Changing a nanobody against a RelE/ParE family toxin

A lone tryptophan sits on a strand of the target, a bacterial RelE/ParE family toxin from a type II toxin-antitoxin system. Beside it lies a helical surface of acidic and hydrophobic side chains, where a 124-residue nanobody is modelled to bind. Every structure and every effect on binding described here comes from computation, with no experiment behind it.

Target sequence: MDYRIVWSQAALDDMDEIAEYIHKDSPFYASVVVEKILLSTSNLPKHPLLGRRVPEAGSEAFREVFIYDYRLIYEVLEDDQTLLVLAVLHGRRDMANLLSGGPE

Starting nanobody: QVQLVESGGGLVQPGGSLRLSCAASGFTVSTYNMAWFRQAPGKEREGVSWLRKYTGIPTYVDSVKDRFTISRHNANNTVYLQMNMLKPEDTAIYYCAATSASGNAYYVEGRKYWGQGTQVTVSS

Computed backbone of the complex, before any changes:
Amino acid sequence: MDYRIVWSQAALDDMDEIAEYIHKDSPFYASVVVEKILLSTSNLPKHPLLGRRVPEAGSEAFREVFIYDYRLIYEVLEDDQTLLVLAVLHGRRDMANLLSGGPE
Amino acid sequence: QVQLVESGGGLVQPGGSLRLSCAASGFTVSTYNMAWFRQAPGKEREGVSWLRKYTGIPTYVDSVKDRFTISRHNANNTVYLQMNMLKPEDTAIYYCAATSASGNAYYVEGRKYWGQGTQVTVSS
Repeated sequence: MDYRIVWSQAALDDMDEIAEYIHKDSPFYASVVVEKILLSTSNLPKHPLLGRRVPEAGSEAFREVFIYDYRLIYEVLEDDQTLLVLAVLHGRRDMANLLSGGPE
Repeated sequence: QVQLVESGGGLVQPGGSLRLSCAASGFTVSTYNMAWFRQAPGKEREGVSWLRKYTGIPTYVDSVKDRFTISRHNANNTVYLQMNMLKPEDTAIYYCAATSASGNAYYVEGRKYWGQGTQVTVSS
């Protein structure tokens, strides 16, 4: 039975921010990036562990997929058969800073 | 200036279908959260369905899930609401709304642009 993908509000806000930043310079490229990120998740319902383990998380439930310079981070919720997309981050961003609530 | 014009309402029998259109001008529909709301006689206006800006990820209230489908067509800058298996309780004025604010489309604070509405009546 396939998992379903659910996007957290934080991950949706991340996608808004990414698209808006690119759109200022290229509306076309913004749509390309958004589409690529969405398409990168298309196989995850059938293969929930396809993403790489997130090393800083300490649990196999947290997975990541890379698209261009972005990391899409999701959690496998086995009991609900749900993949919860938690964040979409620029690839150079330190995950520890995000978890600690560090300053901007 | 921003303008939203709804169309496609009408009288239909229970179990019937209607397709509502919301033609937008003054902004690009893909850069706004686009929503349908409805207001039945004597009731408060309530959210029905919305599309997230950019990603186009749809959300539906439980009472319309699996019966209504929201979509957008960027080429004609229009948002649609396909309503199937209509019930008398779906009778309402349907409004298109738009906001650029981030956050949950149900409770987004800030500016919200509204159309004038289109009447949907489901009656035998």

Numbering runs sequentially along each chain and follows no antibody scheme. At the start, the binder's CDR2 loop supplies most of the interface. Its Arg52 forms salt bridges with target Asp13 and Asp16 and rests on Leu12, while its Lys53 pairs with target Glu20 and touches Asp16. Binder Tyr54 lies against target Ala19 and Glu20, binder Thr55 against target Met15, and binder Ile57 against that tryptophan, Trp7. From CDR1, Thr31 meets target His23.

Y54R is predicted to bind far more weakly than the starting design. The tyrosine lies against target Ala19 and Glu20, but with arginine the binder cannot be placed reliably. A positive charge looks attractive beside a glutamate, yet it apparently cannot replace the ring.

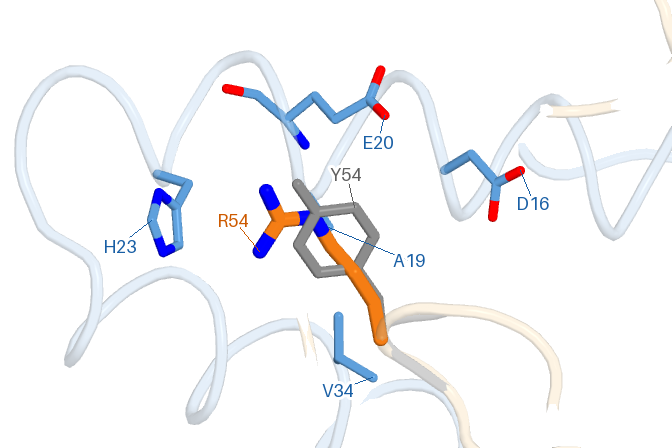
Y54R is laid onto the earlier pose near target Ala19 and Glu20, with the old side chain gray, the new one orange and target residues blue. Dashes in these pictures mark polar contacts in a single prediction; some don't hold up in repeat predictions, and the text doesn't count them.

The predicted effect of T55S is unfavorable for binding. Serine still touches target Met15, and binder Ile57 gains a contact with target Leu12, so the contacts do not explain the loss. Threonine's methyl group may simply fill this hydrophobic spot better.

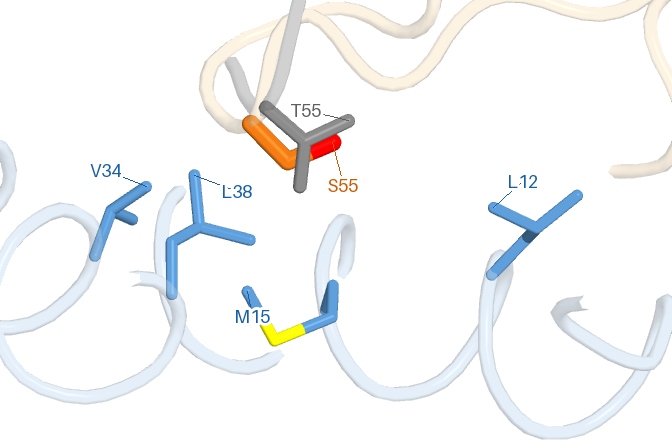
T55S is shown with target Leu12, Met15, Val34 and Leu38.

For N104S, in CDR3, the computed verdict is neutral. Asparagine and serine both only graze target Gln9, leaving little to gain or lose, and the binder keeps Asn104.

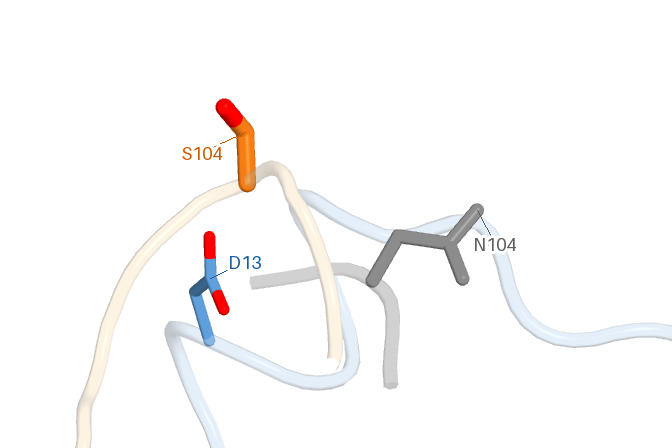
N104S is shown near target Asp13, with the old binder laid onto the new pose.

Y54F amounts to a predicted setback. Phenylalanine keeps the contacts with target Ala19 and Glu20 and even reaches His23. The missing hydroxyl has no identified partner, though a polar ring may suit this acidic surface better.

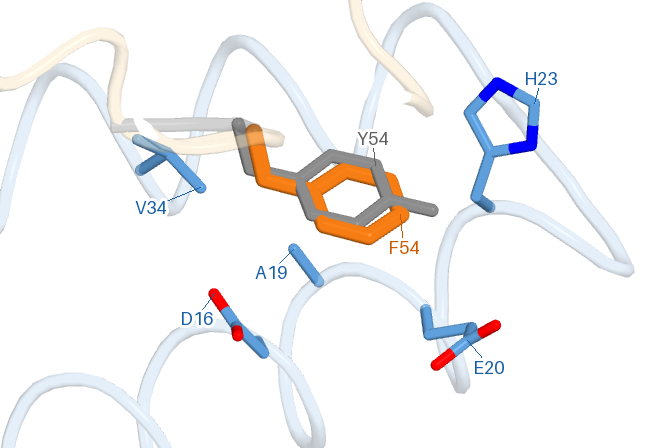
Y54F is shown with target Ala19, Glu20 and His23.

With I57Y, the binder's predicted affinity rises. Isoleucine only leans on target Trp7, whereas tyrosine lies against both Trp7 and Leu12 and hydrogen bonds to the Trp7 backbone. A strand can leave backbone groups available for bonding, and reaching one while covering hydrophobic neighbors probably explains the gain. This mutant becomes the best design so far, and the change is carried forward.

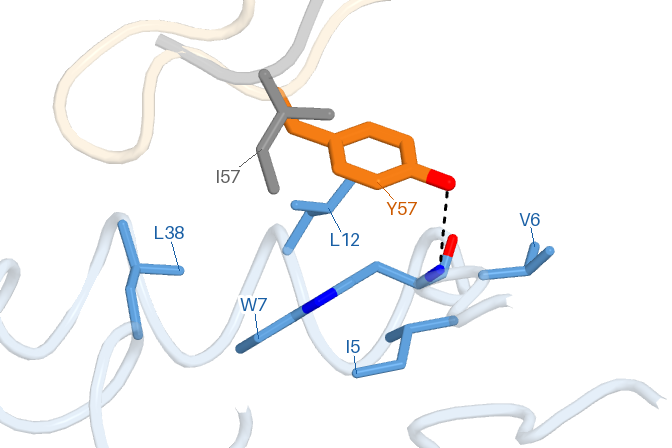
I57Y is shown with target Val6, Trp7 and Leu12.

The change Y54W is made to the binder, and predicted binding is about the same. In the best design so far, Tyr54 contacts target Asp16, Ala19 and Glu20. Tryptophan keeps these, extends to target His23, Ala30 and Val34, and hydrogen bonds to Glu20. Binder Thr55 also gains target Leu12, while binder Thr31 loses target His23. A broader footprint need not be a better one, and Tyr54 stays.

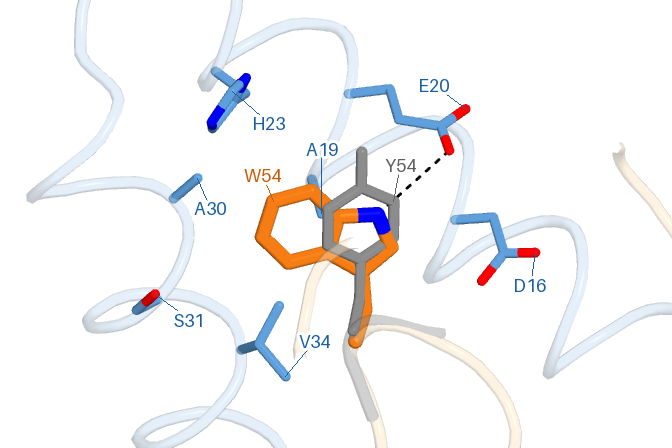
Y54W is shown with target Glu20, His23, Ala30 and Val34.

Y54F, now alongside Tyr57, is predicted to be weaker than the best design so far. The ring gives up target Asp16 and picks up His23. Tyrosine and tryptophan can both donate a hydrogen bond and phenylalanine cannot, which suggests that a polar group on the ring matters.

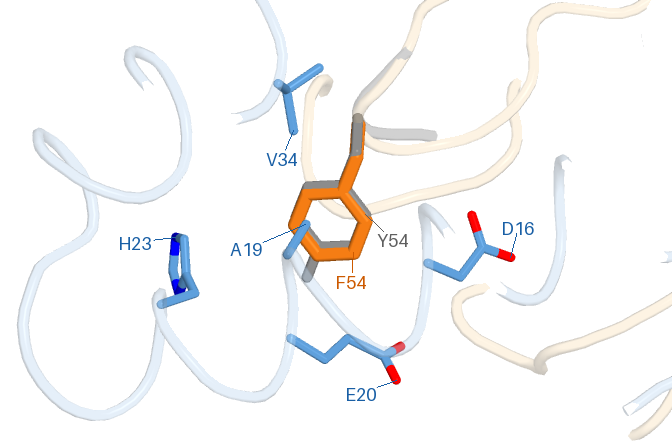
Y54F is shown with target Asp16, Ala19, Glu20 and His23.

The modelled effect of Y57K is strongly unfavorable, and no dependable binding arrangement emerges. Lysine can donate hydrogen bonds, but its flexible, charged chain is probably a poor substitute for a ring against target Trp7 and Leu12.

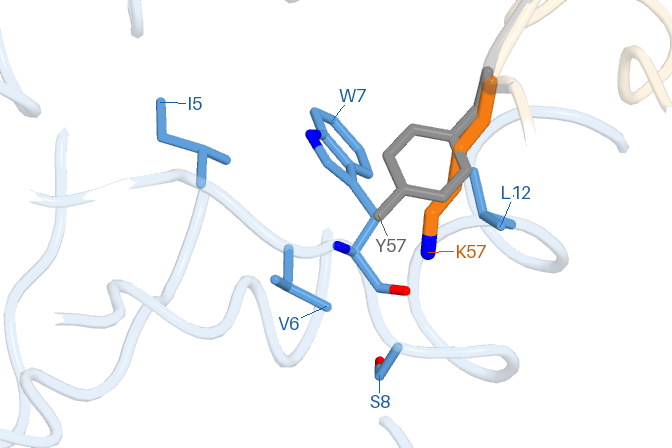
Y57K is laid onto the earlier pose beside target Val6, Trp7 and Leu12.

T55S, repeated with Tyr57 present, is computed to destabilize binding. Threonine nestles against target Met15 and Leu38, while serine only brushes these and nearby Leu12 and Val34. This supports the idea that the methyl group fills a small hydrophobic space.

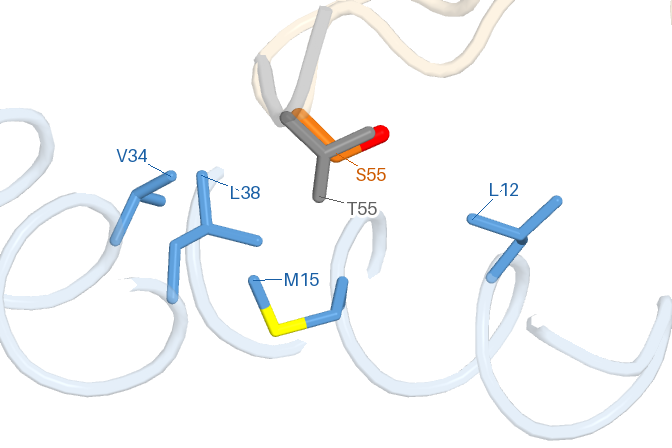
T55S is shown among target Leu12, Met15, Val34 and Leu38.

R52G is a large predicted setback. Arginine bridges target Asp13 and Asp16, rests on Leu12 and, in this design, hydrogen bonds to Gln9. Glycine has no side chain to do any of this and may also loosen the loop. The modelled complex becomes uncertain.

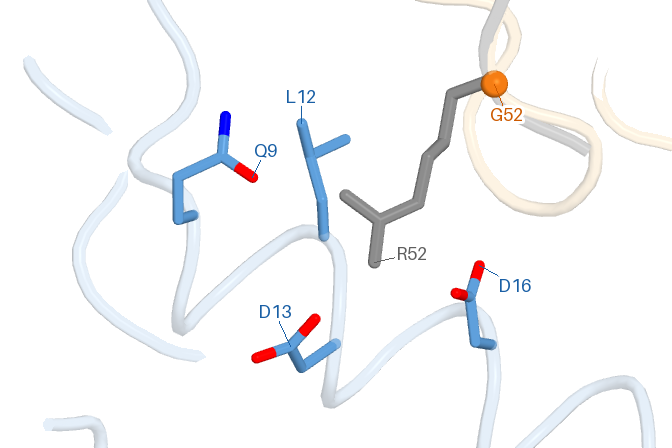
R52G is laid onto the earlier pose near target Gln9, Leu12, Asp13 and Asp16.

With T55P/Y57F, predicted affinity falls sharply, and the binder sits differently on the target. Its residue 55 leaves target Met15 and Leu38 for Leu86 and Ala87, and its residue 57 leaves target Trp7 and Leu12 for Val54, Glu56, Ala57, Phe62 and Ile73. Proline constrains the loop and phenylalanine lacks a hydroxyl to offer the Trp7 backbone, so either or both could be responsible.

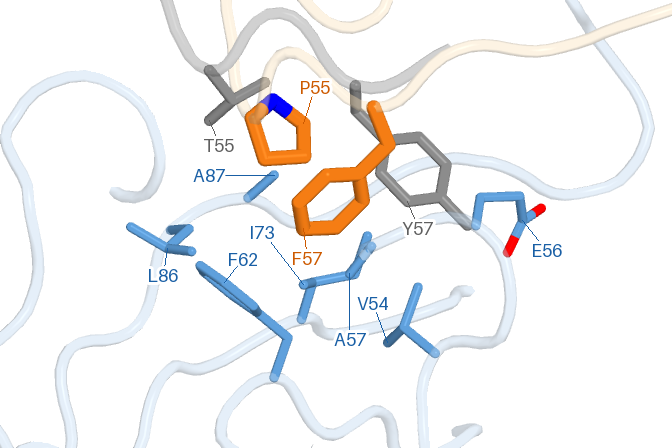
T55P/Y57F is shown near target Phe62, Ile73, Leu86 and Ala87, with the old binder laid onto the new pose.

The binder receives Y54V, and the expected outcome is a steep decline in binding. The mutant has no well-defined placement. Short, branched valine probably cannot span target Asp16, Ala19 and Glu20 as tyrosine does.

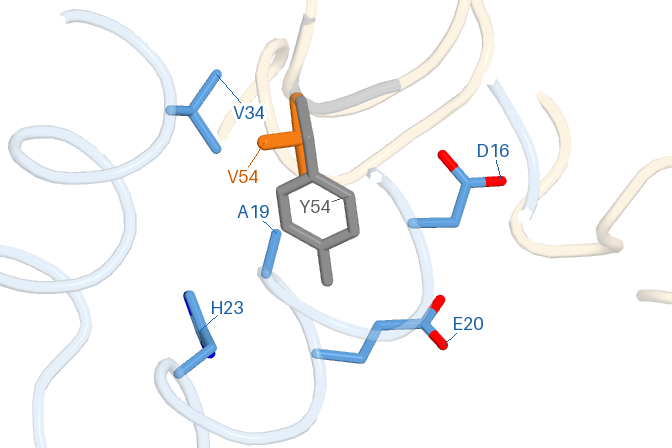
Y54V is laid onto the earlier pose beside target Asp16, Ala19 and Glu20.

Against the best design so far, Y57W is predicted to be far weaker. The structure is too uncertain for its contacts to be read. The bulkier ring may be unable to match tyrosine's fit on target Trp7 and Leu12 or its bond to the backbone.

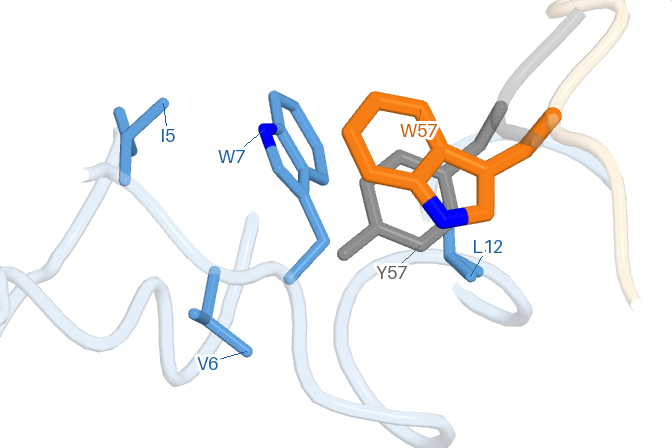
Y57W is shown with target Ile5, Val6, Trp7 and Leu12.

The computed effect of G103K, in CDR3, is favorable for binding. Glycine only skims target Asp13 and Asp16, and lysine makes no lasting contact itself. However, hydrogen bonds appear between binder Ser102 and target Asp16 and between binder Tyr106 and target Gln9. Replacing glycine may steady the loop, and a positive charge may suit the acidic surroundings. Lys103 joins Tyr57 in the best design so far.

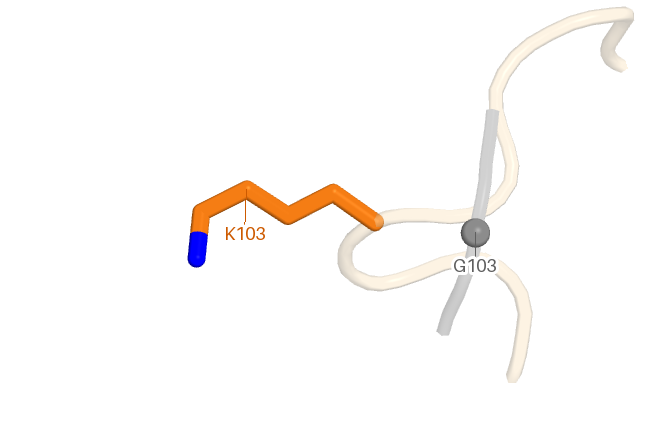
G103K is shown with the old binder laid onto the new pose and no target residue close enough to draw.

For T31H, the predicted verdict is strongly destabilizing for binding. Histidine keeps threonine's contact with target His23 and adds a hydrogen bond to it, so the contacts leave this loss unexplained.

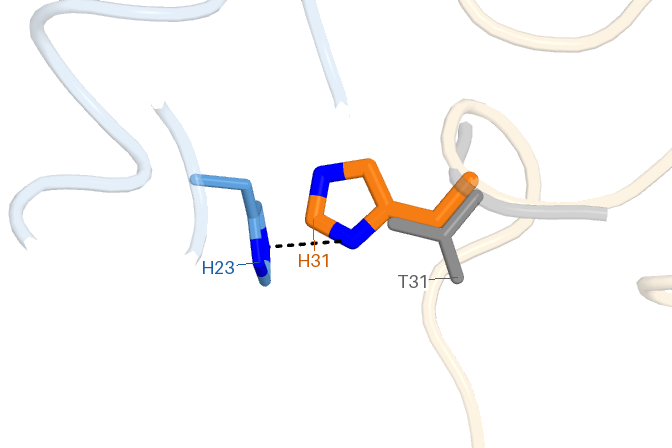
T31H is shown with target His23.

T31F/Y57W comes out as a major computed setback. Beforehand, binder Thr31 touches target His23 and binder Tyr57 covers target Val6, Trp7 and Leu12, but the mutant finds no convincing fit. Y57W is already damaging alone, so this says little about phenylalanine at binder position 31.

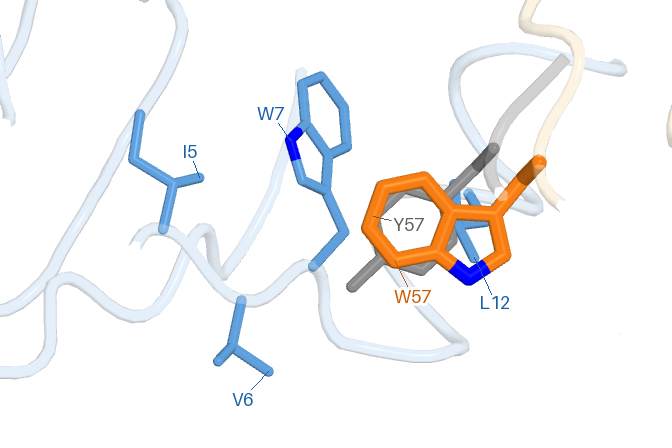
The Y57W change of this pair is shown with target Val6, Trp7 and Leu12.

With Y54W/R111M, predicted affinity rises. Tryptophan again adds target His23, Ala30 and Val34 to tyrosine's contacts and hydrogen bonds to Glu20. Binder Thr55 gains target Leu12, while binder Thr31 loses target His23 and binder Ser102 loses its bond to target Asp16. Position 111, in CDR3, has no persistent target contact as either arginine or methionine. Y54W alone is neutral in a design without Lys103, and R111M is untested alone, so neither can take the credit. Both are carried forward.

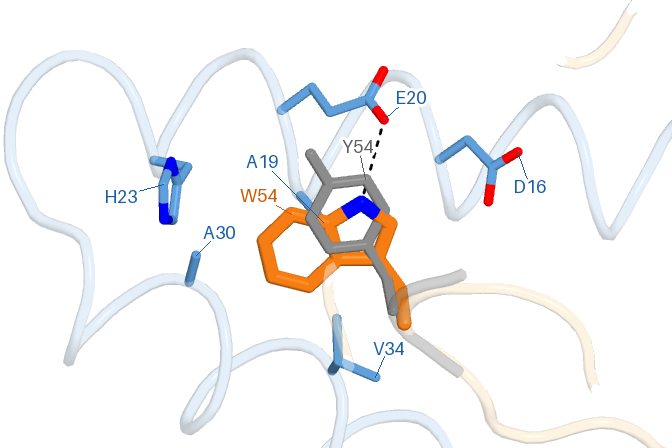
The Y54W change of this pair is shown with target Glu20, His23, Ala30 and Val34.

The change W54L is made, and predicted binding declines severely. The binder's position becomes unreliable. Leucine is hydrophobic, but it cannot hydrogen bond to target Glu20 and probably cannot cover the surface from Asp16 to Val34 as tryptophan does.

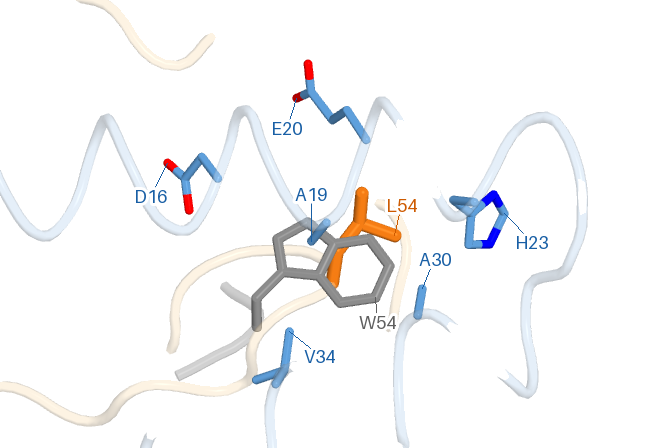
W54L is laid onto the earlier pose near target Asp16, Glu20, His23 and Val34.

Compared with the best design so far, T55V/Y57W is modelled as far weaker. Valine keeps target Met15 and Leu38 but loses Leu12. Tryptophan touches target Trp7, Leu12 and Leu38, giving up Val6 and the backbone hydrogen bond, and binder Arg52 and Tyr106 both lose their bonds to target Gln9. Y57W could account for the decline, which leaves valine's own effect unknown.

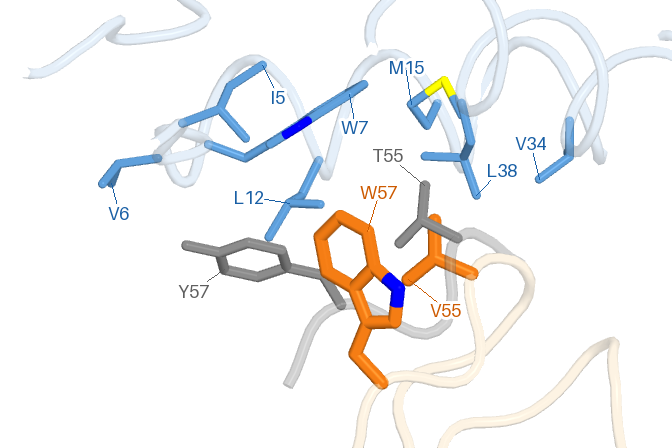
T55V/Y57W is shown with target Trp7, Leu12, Met15 and Leu38.

The best design overall carries Y54W/I57Y/G103K/R111M. It is predicted to bind far better than the start, and its interface is modelled with confidence.

Final nanobody: QVQLVESGGGLVQPGGSLRLSCAASGFTVSTYNMAWFRQAPGKEREGVSWLRKWTGYPTYVDSVKDRFTISRHNANNTVYLQMNMLKPEDTAIYYCAATSASKNAYYVEGMKYWGQGTQVTVSS

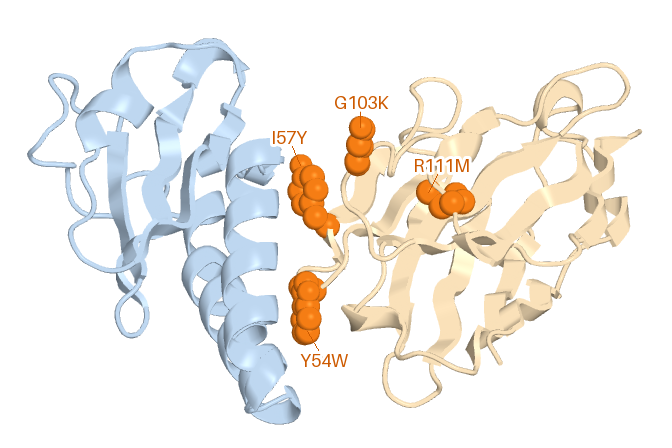
The final complex is shown with the target pale blue, the binder pale orange and the side chains of Y54W/I57Y/G103K/R111M as orange spheres.

The predictions favor an interface carried by CDR2, with positive side chains facing the acidic helix: binder Arg52 at target Asp13 and Asp16, and binder Lys53, which is never varied, at target Glu20. Binder position 54 does best with an aromatic ring bearing a polar group, either tryptophan or tyrosine. Position 55 prefers threonine to serine against target Met15 and Leu38, and binder position 57 prefers tyrosine, which both covers target Trp7 and bonds to its backbone. In CDR3, Tyr106 reaches target Gln9, Lys103 seems to help indirectly, and Met111 is supported only together with Trp54.

The same predictions argue against removing the binder's Arg52 side chain, against arginine, valine, leucine or phenylalanine at 54, against lysine or tryptophan at 57, and against histidine at 31 or the T55P/Y57F pair. On this surface, they favor rings that combine a close fit with a polar group, and extra bulk or extra contacts alone are not enough.